Nanobody changes against a YCII-related domain-containing protein

The target is a YCII-related domain-containing protein from the Terrabacteria group: MGNYVLVYHGGGAGSTPEDVDRTMKAWMAWFAELGDALVDGGNPTVRTKLVSPDGSVTDDPNGPTGYSVIQADSIDAAVELAKGCPGLADGTSVQVAETVRM

The starting nanobody, numbered sequentially like the target, is: QVQLQESGGGLVQAGGSLRLSCAVSGITVDENIMYWYRQAPGKQRELVAIILNERAIMYADSAKGRFTISRDNTKNTVYLQMDNLKPEDTAVYYCNAERNSDEYWGQGTQVTVSS

All structures and binding effects here are computed, not measured.

What does I57W do in the binder's CDR2, where Ile57 grazes the target's Met28? The candidate is less likely to bind than the start, by the model, and is dropped. It has no reliable pose, perhaps because a broad, rigid indole fits this edge poorly.

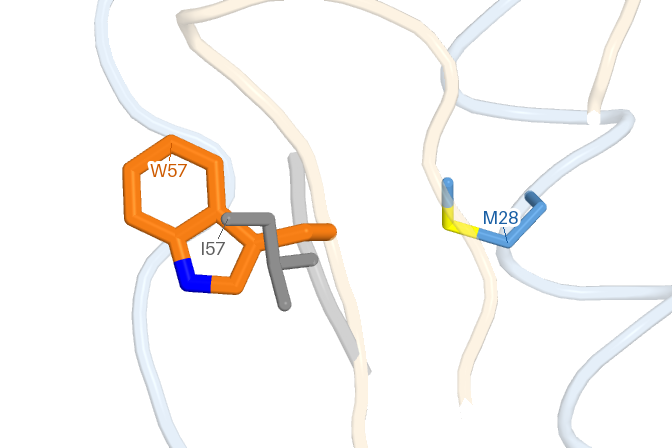
I57W near target Met28, with the old side chain gray, the new one orange and target residues blue. Dashes in these pictures mark polar contacts in a single prediction; some don't hold up in repeat predictions, and the text doesn't count them.

What about Y59V with E98D? Tyr59 in CDR2 brushes the target's Met24, and Glu98 in CDR3 forms a salt bridge with its Lys25. By the model, this candidate is more likely to bind, and it becomes the current lead. Val59 still brushes Met24, while the shorter Asp98 has no stable partner. Binder Gln44 and Glu46 gain contact with target Pro17, and Ile50 with Lys25, though Leu52 loses Phe31. The salt bridge appears dispensable, but neither change can be credited alone.

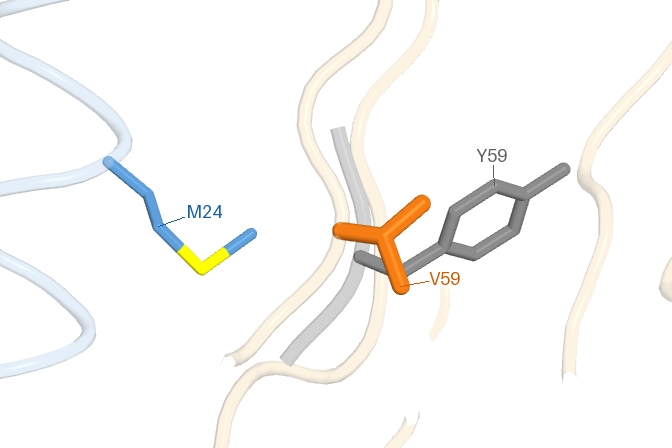
Y59V beside target Met24.

How does I57M fare, given Ile57's faint contact with target Met28? The model rates it more likely to bind, so it is kept. Met57 touches Met28 just as lightly, but binder Leu52 regains target Phe31 while Ala56 loses Met28. A flexible, unbranched chain may let CDR2 settle in a way tryptophan does not.

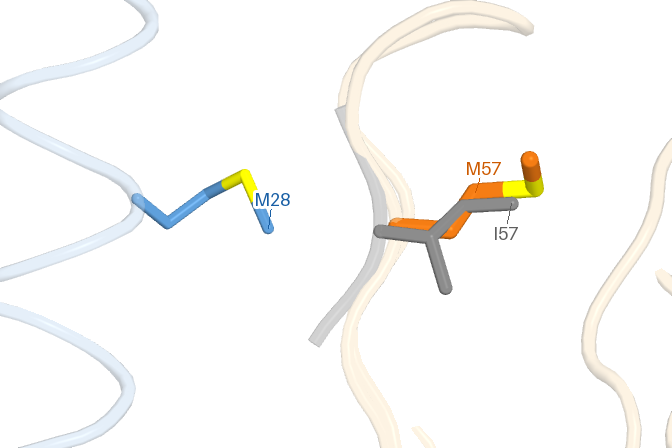
I57M beside target Met28.

What follows from A56L, where the CDR2 alanine rests against target Phe31? The candidate is far less likely to bind than the current lead, by the model. No dependable pose emerges, suggesting that the space beside Phe31 fits a methyl group and little more.

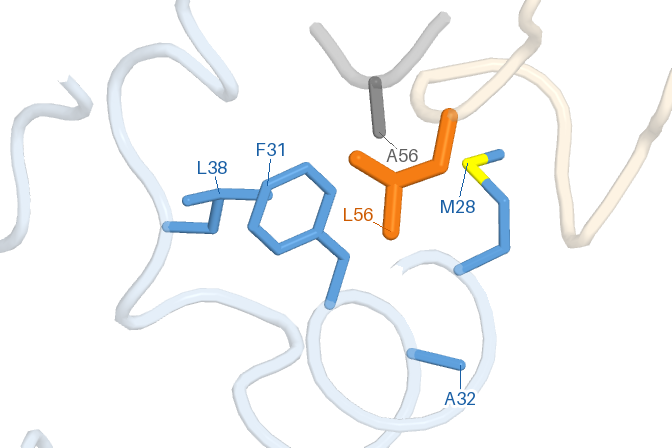
A56L with target Met28, Phe31, Ala32 and Leu38.

What happens with L52E? Leu52 in CDR2 lies against Met28, Phe31 and Ala32 on a target helix. The model makes binding far less likely and cannot place the nanobody with confidence. Burying a carboxylate on this nonpolar patch would probably cost water contacts with nothing in return.

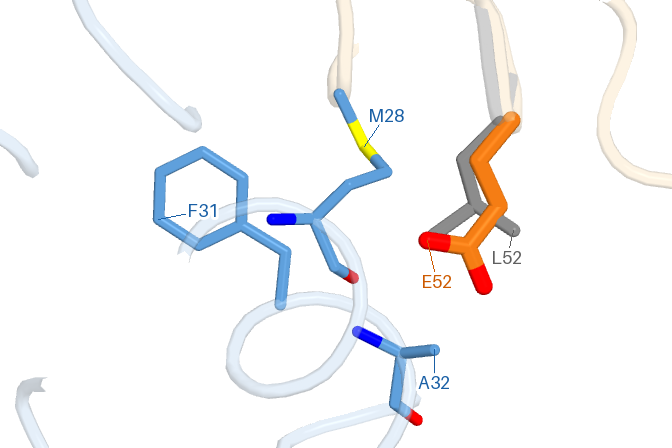
L52E, overlaid on the earlier pose, with target Met28, Phe31 and Ala32.

And I33V with L52F? Ile33 in CDR1 skims target Met28, while Leu52 covers Met28, Phe31 and Ala32. This pair is much less likely to bind, by the model, and its placement is uncertain. Phenylalanine may be the wrong shape for leucine's niche, though the two changes are not separated.

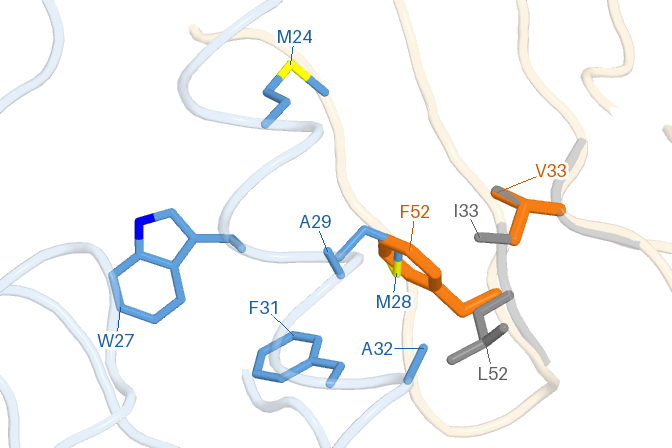
L52F and I33V, overlaid on the earlier pose, near target Met28, Phe31 and Ala32.

What do I33K and Y35K do together in CDR1? Ile33 grazes target Met28, and Tyr35 lies against target Lys25. By the model, binding becomes far less likely, with no trustworthy pose. Two new positive charges near Lys25 could repel it, and the aromatic packing is given up too.

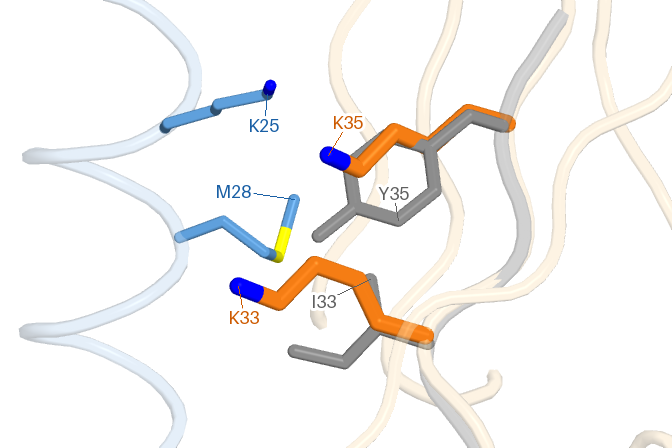
I33K and Y35K, overlaid on the earlier pose, with target Lys25 and Met28.

How about Y35F with V59F? Tyr35 leans on target Lys25, and Val59 lightly touches Met24. The model finds this candidate far less likely to bind and settles on no pose. Position 59 held an aromatic ring at the start, so the missing Tyr35 hydroxyl may matter, but the contacts do not establish that.

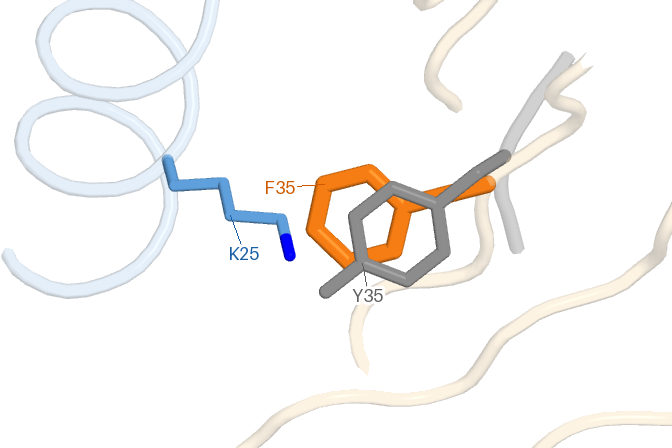
Y35F beside target Lys25.

What does I50V bring, when Ile50 in CDR2 spans the target's Met24, Lys25 and Met28? It is more likely to bind, by the model, and becomes the current lead. Val50 retains only Met28. Lost contacts do not explain a gain, though removing one carbon might ease crowding against the helix.

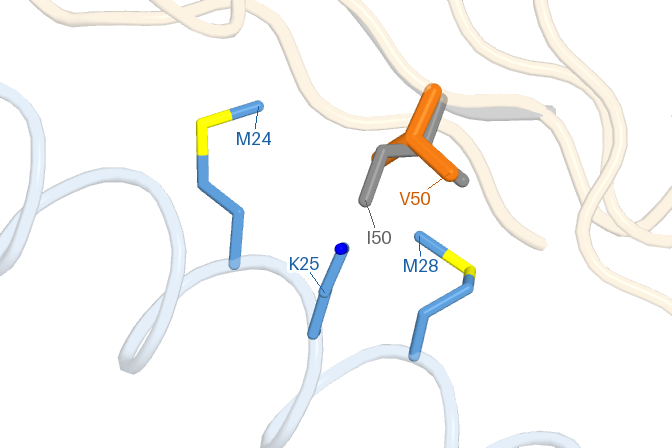
I50V with target Met24, Lys25 and Met28.

What about D102E, at a CDR3 residue with no lasting target contact? The candidate is about as likely to bind, by the model, and the current lead stays. Glu102 also finds no partner, as might be expected when the same charge sits away from the interface.

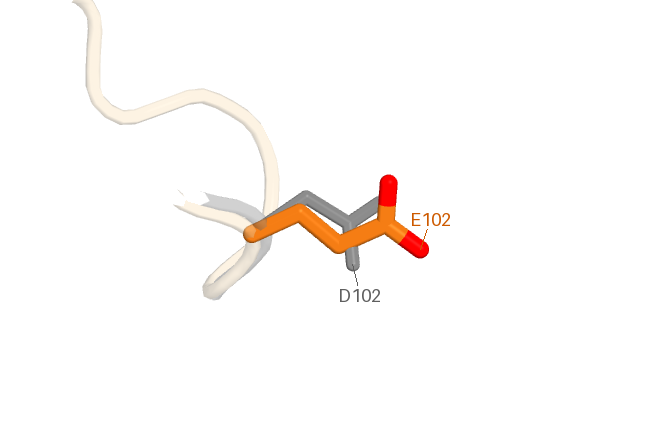
D102E, with no target residue close enough to show.

What comes of R55K with M58Y in CDR2? Arg55 hydrogen-bonds to the backbone of target Leu38, touches Val39 and pairs backbone to backbone with Gly41. Met58 nestles against target Met24, Trp27 and Met28. The model judges the pair far less likely to bind, and no reliable pose results. A stiff tyrosine may not fit where methionine bends, although this candidate cannot separate that from the arginine's loss.

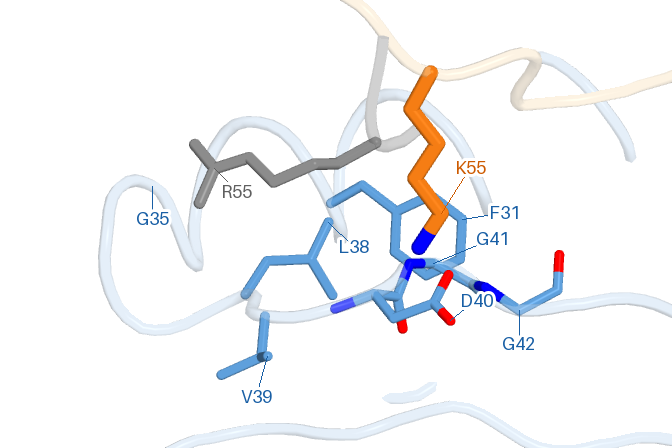
R55K, overlaid on the earlier pose, near target Leu38, Val39 and Gly41.

How do I33D and A56D fare? Ile33 now sits against target Met28, and Ala56 against Phe31. Binding is far less likely, by the model, and the complex is poorly defined. Both changes bring charge to nonpolar surface, and aspartate may also be too large at 56.

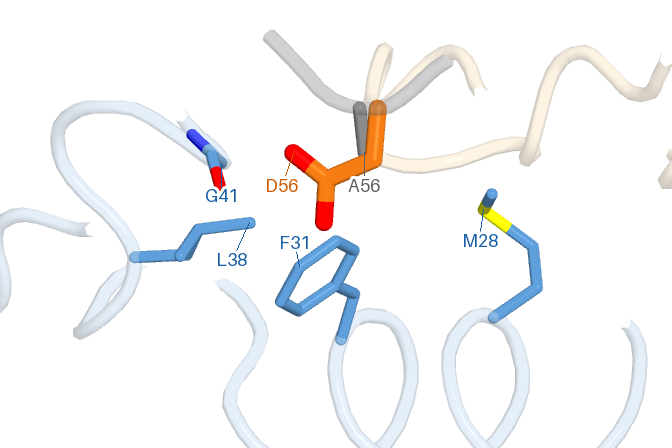
A56D, overlaid on the earlier pose, with target Met28, Phe31, Leu38 and Gly41.

What does A56V do to the alanine's place beside target Phe31? By the model, it too is far less likely to bind. The pose is uncertain, so even two added methyl groups seem more than this spot accepts.

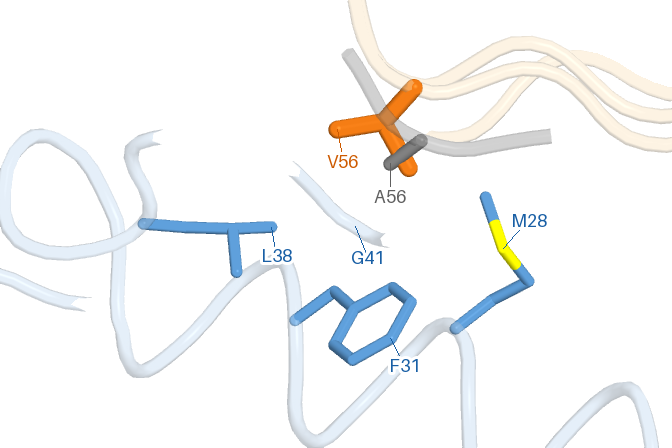
A56V with target Met28, Phe31, Leu38 and Gly41.

And Y35R, replacing the ring that lies along target Lys25? The model rates this candidate much less likely to bind and gives no firm placement. Although target Asp21 is nearby, arginine probably sets like charge against Lys25 while removing the ring that supports its carbon chain.

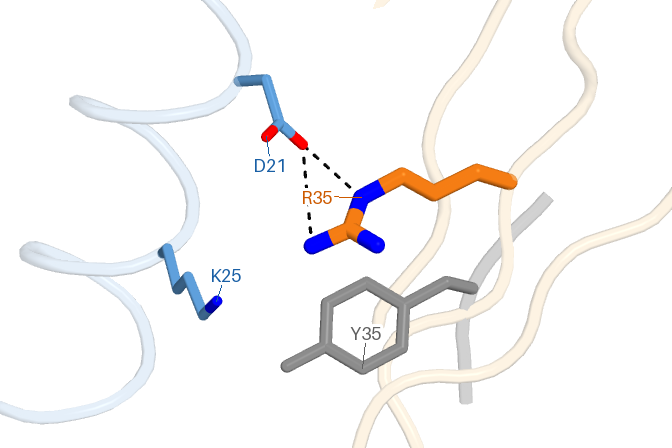
Y35R near target Asp21 and Lys25.

What happens when I33T accompanies R55K? Ile33 contacts target Met28, while Arg55 engages the loop at Leu38, Val39 and Gly41. The candidate is more likely to bind, by the model, and takes over as the current lead. Thr33 has no steady contact. Lys55 trades the Leu38 hydrogen bond for packing and keeps both Val39 and the Gly41 backbone bond. Credit cannot be divided, but lysine's acceptance here points to M58Y as the likelier problem earlier.

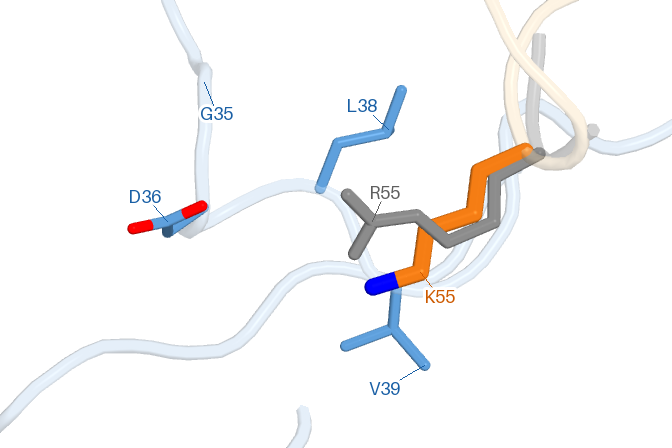
R55K with target Gly35, Asp36, Leu38 and Val39.

What about M58I, where Met58 meets the target's Met24, Trp27 and Met28? By the model, the candidate is far less likely to bind, and no convincing pose appears. Isoleucine is hydrophobic too, but its branched chain probably cannot follow methionine's path among these residues.

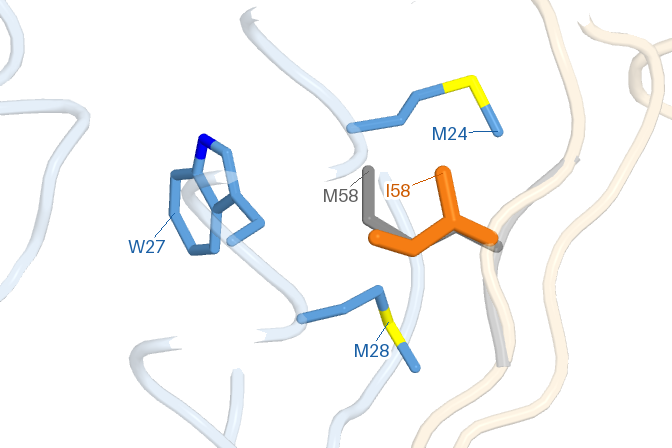
M58I, overlaid on the earlier pose, with target Met24, Trp27 and Met28.

How do Y35W and A56F fare, with Tyr35 on target Lys25 and Ala56 on Phe31? The model makes the pair far less likely to bind and leaves its position unresolved. Crowding at 56 would agree with the leucine and valine results, so little can be said about tryptophan alone.

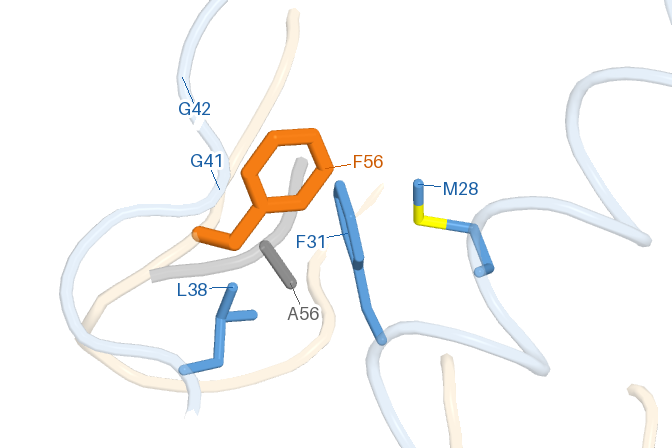
A56F with target Met28, Phe31, Leu38 and Gly41.

What does V59P do, where Val59 only brushes target Met24? It is far less likely to bind, by the model, and lacks a reliable pose. So faint a contact hardly explains this. Proline removes a backbone NH and may distort the strand carrying binder Met58.

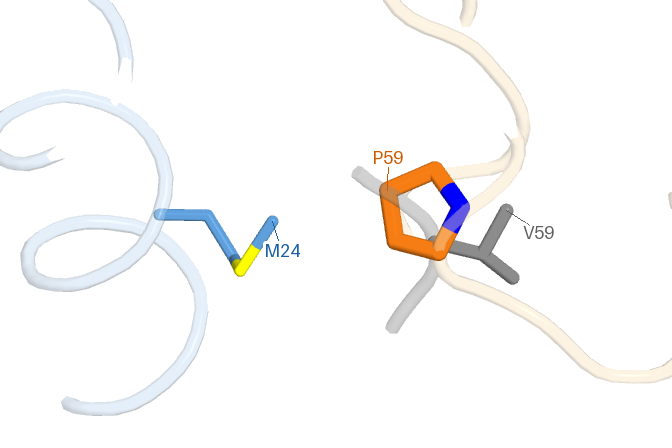
V59P beside target Met24.

The best design overall carries I33T, I50V, R55K, I57M, Y59V and E98D. It has a confidently modelled interface and is far more likely to bind than the start, by the model: QVQLQESGGGLVQAGGSLRLSCAVSGITVDENTMYWYRQAPGKQRELVAVILNEKAMMVADSAKGRFTISRDNTKNTVYLQMDNLKPEDTAVYYCNADRNSDEYWGQGTQVTVSS

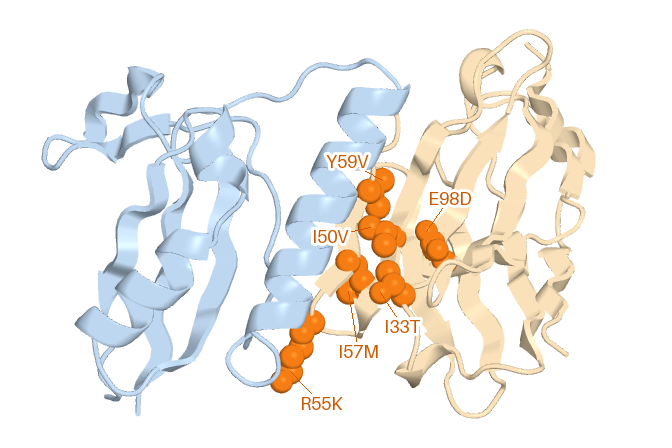
The final complex, with the target pale blue, the binder pale orange and side chains that differ from the start as orange spheres.

For this target, the predictions favor closely fitted nonpolar side chains against its helix: binder Val50 on Met28, Leu52 on Phe31 and Ala32, a small Ala56 on Phe31, and a flexible Met58 across Met24, Trp27 and Met28. Binder Lys55 packs along the loop at Leu38 and Val39, with its backbone bonded to Gly41.

They also favor keeping Tyr35 against target Lys25. The binder's framework, never varied here, completes the modelled interface: Tyr37 hydrogen-bonds to Asp21 and Lys25, Gln44 hydrogen-bonds to Glu18 and joins Glu46 on Pro17, Leu47 rests on Asp21 and Met24, and Lys64 meets Pro44. Binder positions 33 and 98 appear to need no target contact.

The predictions disfavor anything larger than alanine at 56, charge on the nonpolar patch, positive residues at 35, branched or aromatic replacements for Met58, tryptophan at 57 and proline at 59.